# Mutating a minibinder against RuvC

The starting design is a 90-residue helical minibinder set against the crossover junction endodeoxyribonuclease RuvC from unclassified Elusimicrobiota.

Target: MIVLGIDPGLARCGWAVIEQNARKDNKIIDFGCIETKATTELPQRLTALYSTLEEIINKYKPHVVSLEKQYLFMNNKSVLATSQARGVIVLVAARNNLPIREYNPKLVKMSVTGYGAADKQQIQRMVKILLKLKEIPTPDDIADAMAVGLCHLNSASLNLKL

Starting design: DDVLDYLAGDKKDKRLFKKFQRLVRELAKDGSDKIKRQAAKVVKEMLKRHGEKGLKKMKDAYRQHGMFAYAALFNLLLAEILAARKKKKQ

Structures and binding changes alike are computed, not measured, with each outcome reflecting how a model rates the predicted interface.

Binder helix 2 lies against target Arg125, Met126 and Ile129, while Arg63 on helix 4 hydrogen-bonds to target Asn154 and Ser157. Helix 5 places Phe68 and Ala69 around target Ser111, Asn75 beside target residues 23 to 25, and Leu76 on target Leu130. Each step mutates the running best, initially this design.

## Leu27 to Ile, Glu80 to Asp

Leu27 rests on target Met126 and Ile129, and Glu80 on target Lys132. Predicted binding is weaker, so both mutations are dropped. Asp80 forms a salt bridge with that lysine, but Ile27 only grazes the target, suggesting that a side chain branched near the backbone reaches it poorly.

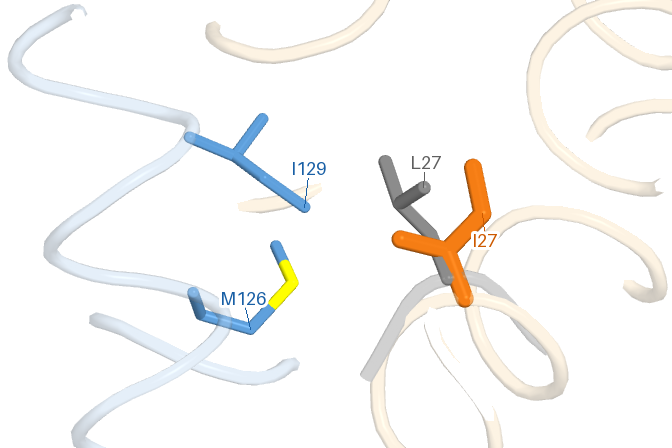
Leu27 to Ile, with the old side chain gray, the new one orange, and target Met126 and Ile129 blue. Dashes in these pictures mark polar contacts in a single prediction; the text follows the consensus of the predictions, so the two can differ.

## Ala28 to Ser, Lys29 to Ala, Arg63 to Phe

Ala28 and Lys29 hydrogen-bond through their backbones to target Arg125, while Arg63 bonds to target Asn154 and Ser157. The trio is predicted to destabilize the complex and is discarded. Both backbone bonds survive. Phe63 leans on target Lys24 and Asn154 but cannot replace arginine's hydrogen bonds, one possible contribution to the loss.

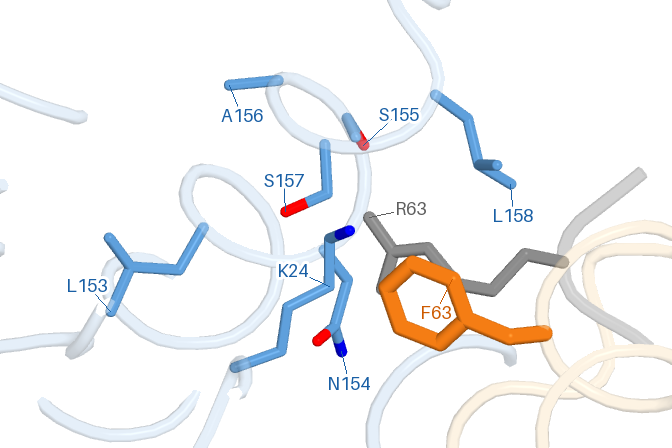
Arg63 to Phe near target Lys24, Asn154 and Ser157.

## Gln64 to Asp, Ala72 to Leu

Gln64 brushes target Leu158, and Ala72 lightly touches target Leu130 and Asn154. Predicted binding is much weaker, and the starting design stays. The variant has no reliable placement, so crowding by the larger Leu72 is only a guess.

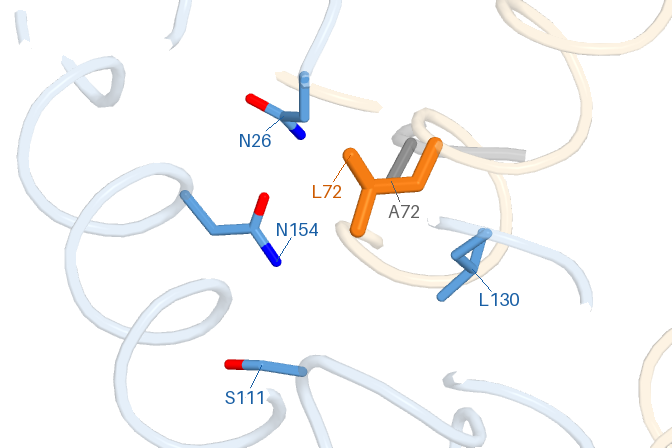
Ala72 to Leu near target Leu130 and Asn154.

## Ala28 to Ile, Tyr70 to Leu, Ala72 to Ile

Ala28 sits against target Met126, Tyr70 against target Gly114, and Ala72 just within reach of target Leu130. Together these mutations are predicted to destabilize the complex greatly, and none is kept. The binder's position is uncertain, though the enlargement of residue 72 recurs as a possible cause.

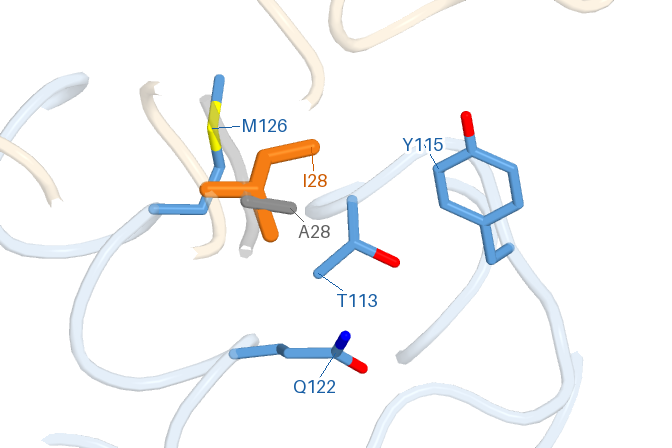
Ala28 to Ile near target Thr113, Gln122 and Met126.

## Ala72 to Lys, Glu80 to Leu

Ala72 borders target Leu130 and Asn154, and Glu80 contacts target Lys132. The pair gives far weaker predicted binding and is set aside, with no dependable pose to inspect. Every enlargement of Ala72 so far accompanies a large loss, which suggests limited room, although none is tested alone.

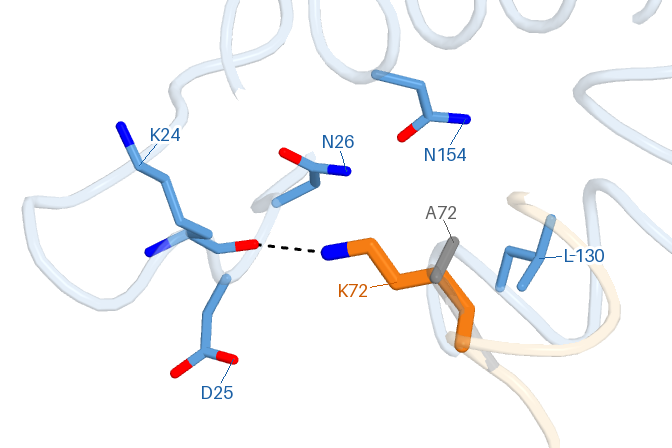
Ala72 to Lys near target Asp25, Leu130 and Asn154.

## Arg63 to Gly, Ala69 to Glu

Arg63 bonds to target Asn154 and Ser157. Ala69 nestles against target residues 111 to 113, sharing a backbone hydrogen bond with target Ser111. Predicted binding weakens sharply, leaving the running best unchanged. No trustworthy arrangement emerges. Glutamate may bury a charge in a tight space, and glycine may loosen binder helix 4.

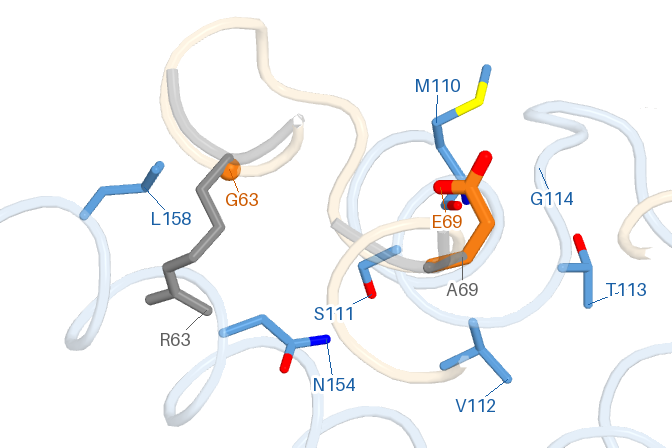
Ala69 to Glu and Arg63 to Gly near target Ser111, Thr113 and Asn154.

## Lys59 to Asp, Arg63 to Phe

Lys59 skims target Arg23 and Lys24, and Arg63 holds target Asn154 and Ser157. The combination is predicted to destabilize the complex severely and is dropped. The pose is too uncertain to explain why. Aspartate might seem suited to those basic neighbors, yet this variant fares worse than the earlier one carrying Phe63.

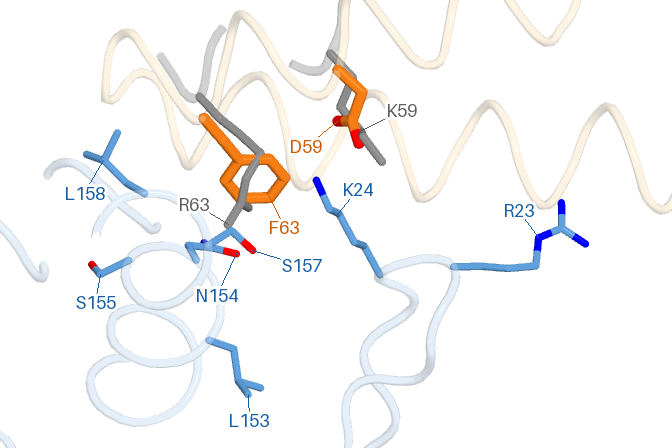
Arg63 to Phe and Lys59 to Asp near target Arg23, Lys24 and Asn154.

## Ala28 to Ile, Phe68 to Met

Ala28 touches target Met126, while the Phe68 ring spans target Leu107, Ser111, Asn154 and Ser155. Predicted binding is about the same, so the starting design remains. The binder shifts: Ile28 adds target Thr113, and Met68 meets target Leu130, Leu150 and Asn154. Binder Leu27 loses its packing and Ala69 its backbone bond, so gains and losses may cancel.

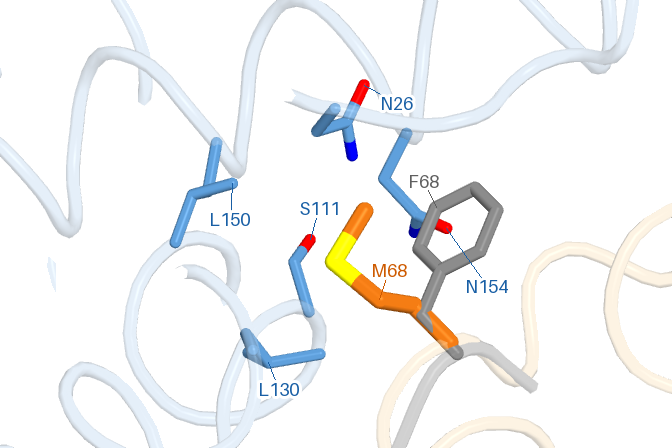
Phe68 to Met near target Leu130, Leu150 and Asn154, with the old binder laid onto the new pose.

## Ala79 to Leu

Ala79, on helix 5, hardly reaches target Asp25. Predicted binding is stronger, and this variant becomes the running best. Leu79 lies against target Arg23 and Asp25, while binder Asn75 loses its bond to that aspartate. The longer side chain probably helps by covering the carbon portions of these charged residues.

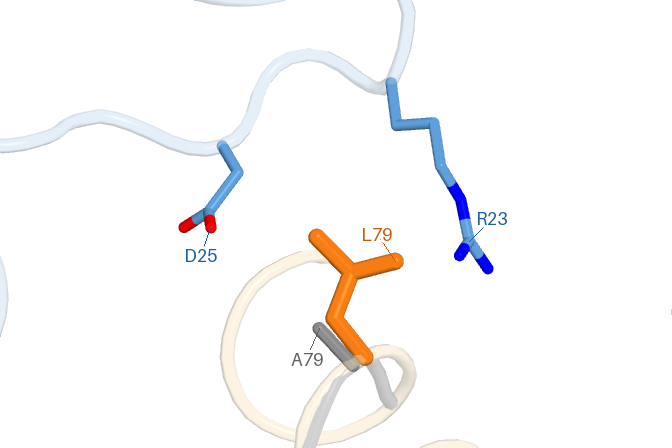
Ala79 to Leu near target Arg23 and Asp25.

## Lys29 to Arg, Asp30 to Thr, Gln64 to Ala

The Lys29 backbone bonds to target Arg125, Asp30 grazes the same residue, and Gln64 brushes target Leu158. These mutations are predicted to stabilize the complex, and all are carried forward. Arg29 and Thr30 repeat the old contacts, and Ala64 makes no lasting one, so the contacts leave the gain unexplained.

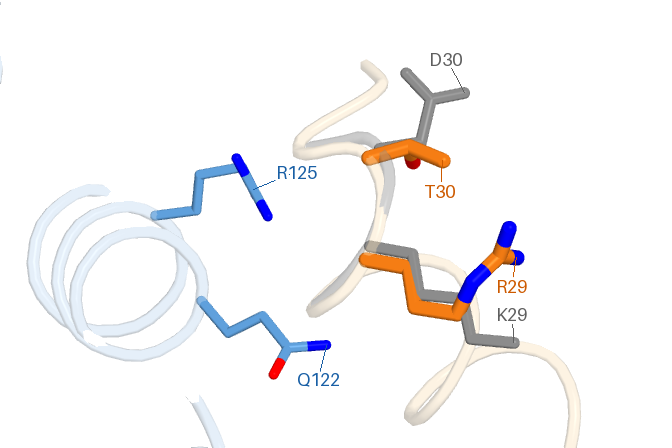
Lys29 to Arg and Asp30 to Thr near target Gln122 and Arg125.

## Leu27 to Val, Phe68 to Ile, Tyr70 to Leu

Leu27 meets target Met126 and Ile129, Phe68 covers target Leu107, Ser111, Asn154 and Ser155, and Tyr70 touches target Gly114. Much weaker predicted binding rules this set out. Val27 scarcely reaches the target, Ile68 retains only target Ser111 and Asn154, and Leu70 has no consistent partner. The smaller side chains probably leave too much surface uncovered.

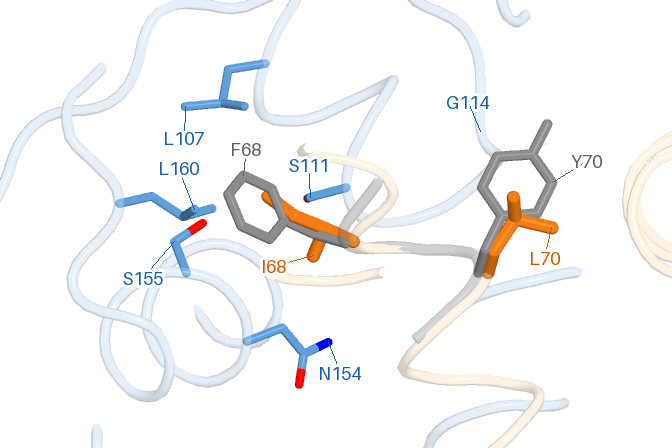
Phe68 to Ile and Tyr70 to Leu near target Leu107, Ser111, Gly114 and Asn154.

## Val24 to His

Val24, on helix 2, makes glancing contact with target Thr113. Predicted binding is weaker, so valine stays. His24 presses against target Thr113 and Met126, but partly burying a bulky, polar ring may cost more than the added contact returns.

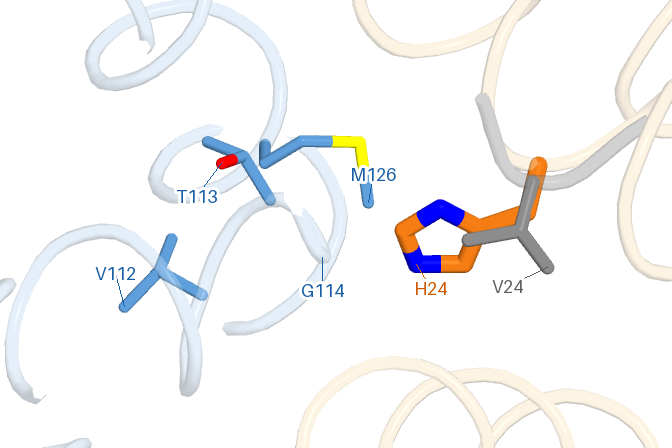
Val24 to His near target Thr113 and Met126.

## Ala28 to Val, Lys56 to Ile

Ala28 touches target Met126 and bonds to target Arg125, while Lys56, on helix 4, has no regular target partner. The pair is predicted to stabilize the complex and joins the running best. Val28 adds packing against target Thr113 and Gln122, although binder Leu27 loses target Met126. Ile56 stays off the target, and binder Glu52 gains a salt bridge with target Arg23. Better filling by valine is plausible, but neither mutation is isolated.

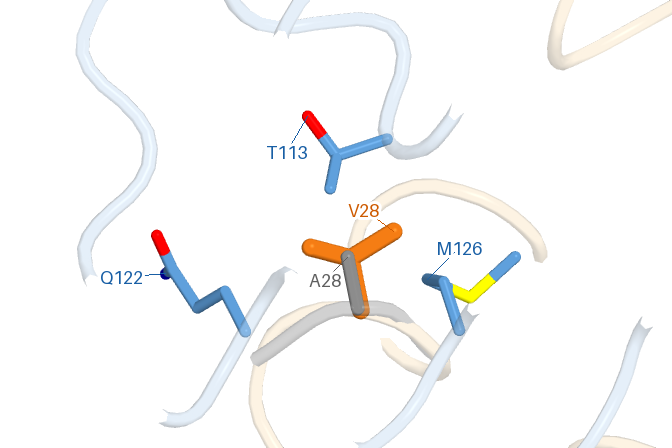
Ala28 to Val near target Thr113, Gln122 and Met126.

## Leu73 to Val

In the running best, Leu73 only brushes target Ile129 and Leu130. Predicted binding is essentially unchanged, and leucine is retained. Val73 also makes faint contact, while binder Leu76 trades target Leu130 for Ile129 and Lys132. Position 73 appears to contribute little here.

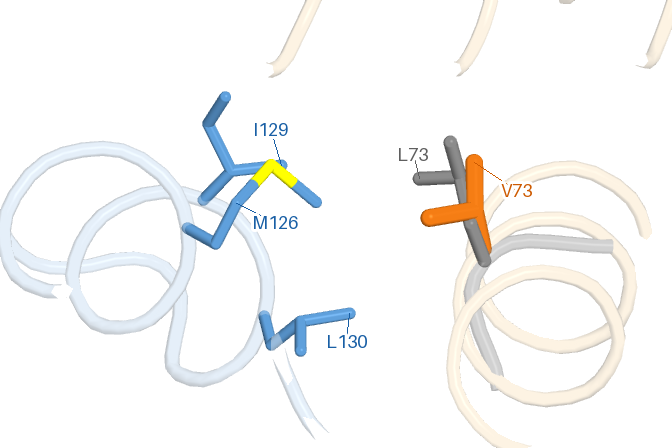
Leu73 to Val near target Met126, Ile129 and Leu130.

## Tyr70 to His, Asn75 to Tyr, Leu76 to Tyr

Tyr70 now grazes target Gly114, Asn75 bonds to the backbones of target Arg23 and Lys24, and Leu76 rests on target Leu130. Predicted binding is far weaker, and the mutations are discarded. His70 loses steady contact, Tyr75 keeps only the bond to target Arg23, and Tyr76 moves to target Ile129 and Lys132. Binder Glu52 and Leu79 both lose their hold on target Arg23, suggesting that the bulky rings disturb this edge.

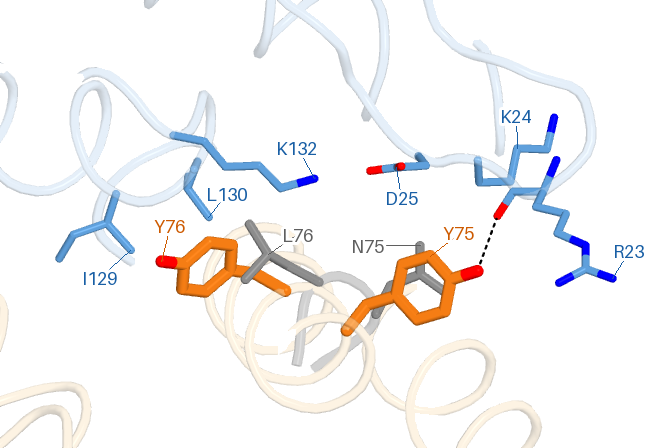
Asn75 to Tyr and Leu76 to Tyr near target Arg23, Lys24, Leu130 and Lys132.

## Val28 to Leu, Ala69 to Ile, Ala72 to Ser

Val28 contacts target Thr113, Gln122 and Met126, Ala69 hugs target residues 111 to 113, and Ala72 skims target Leu130 and Asn154. The set is predicted to destabilize the complex markedly and is not kept. Leu28 and Ser72 preserve the old contacts. Ile69 additionally reaches target Gly114, Met126 and Leu130, but binder Phe68 loses target Leu107 and Ser155, as if the added bulk displaces its ring.

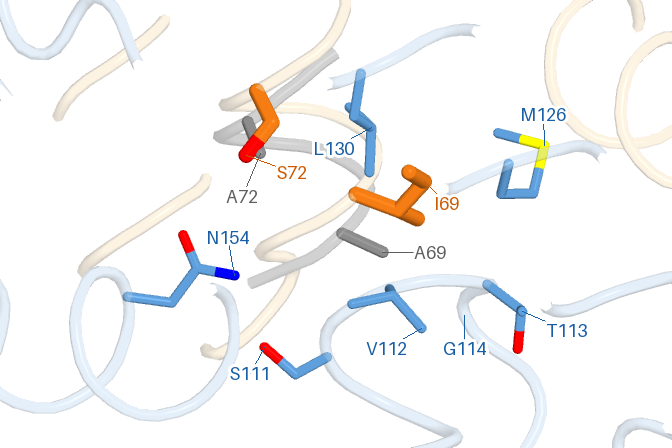
Ala69 to Ile and Ala72 to Ser near target Ser111, Met126 and Leu130.

## Arg63 to Glu

Arg63 hydrogen-bonds to target Ser157 and the backbone of target Asn154. Predicted binding holds roughly level, and arginine stays. Glu63 keeps the serine bond, while binder Lys59 now lies near the similarly charged target Lys24. A polar side chain may matter more at position 63 than the sign of its charge.

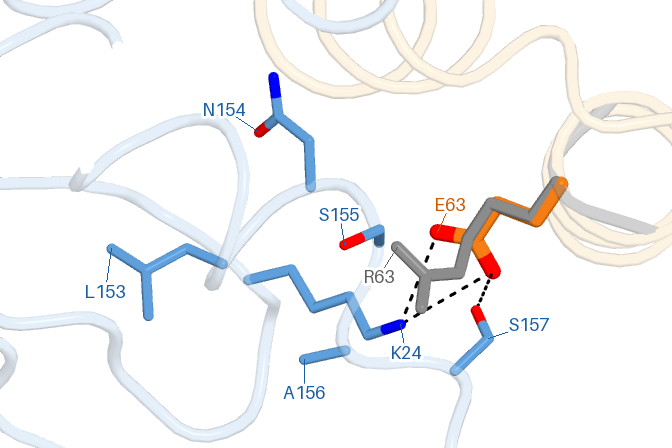
Arg63 to Glu near target Lys24, Asn154 and Ser157.

## The final design and what the target wants

The overall best combines Ala28 to Val, Lys29 to Arg, Asp30 to Thr, Lys56 to Ile, Gln64 to Ala and Ala79 to Leu. Its predicted binding is much stronger than the starting design's, and its interface is modelled with confidence.

Final design: DDVLDYLAGDKKDKRLFKKFQRLVRELVRTGSDKIKRQAAKVVKEMLKRHGEKGLIKMKDAYRAHGMFAYAALFNLLLLEILAARKKKKQ

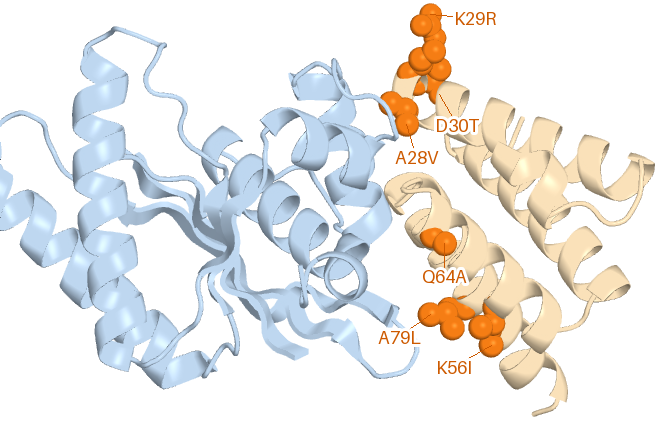
The final complex, with the target pale blue, the binder pale orange and the mutated side chains as orange spheres.

The predictions favor a broad aromatic side chain at binder position 68, spanning target Leu107, Ser111 and Asn154, with small alanines at 69 and 72. On helix 2, they favor Leu27 against target Ile129 and a medium hydrophobic residue such as Val28 against target Thr113, Gln122 and Met126, with backbone bonds to target Arg125.

Around target residues 23 to 25, the favored arrangement combines hydrogen bonds from binder Asn75, packing by Leu79 and a salt bridge from Glu52. Binder Leu76 covers target Leu130, and position 63 accepts either arginine or glutamate as a partner for target Ser157.

The predictions argue against histidine at binder position 24. Less certainly, because the mutations come in groups, they also disfavor bulk at 69 and 72, shorter reach at 27 and 68, tyrosines at 75 and 76, and residues at 63 that offer no side-chain hydrogen bond.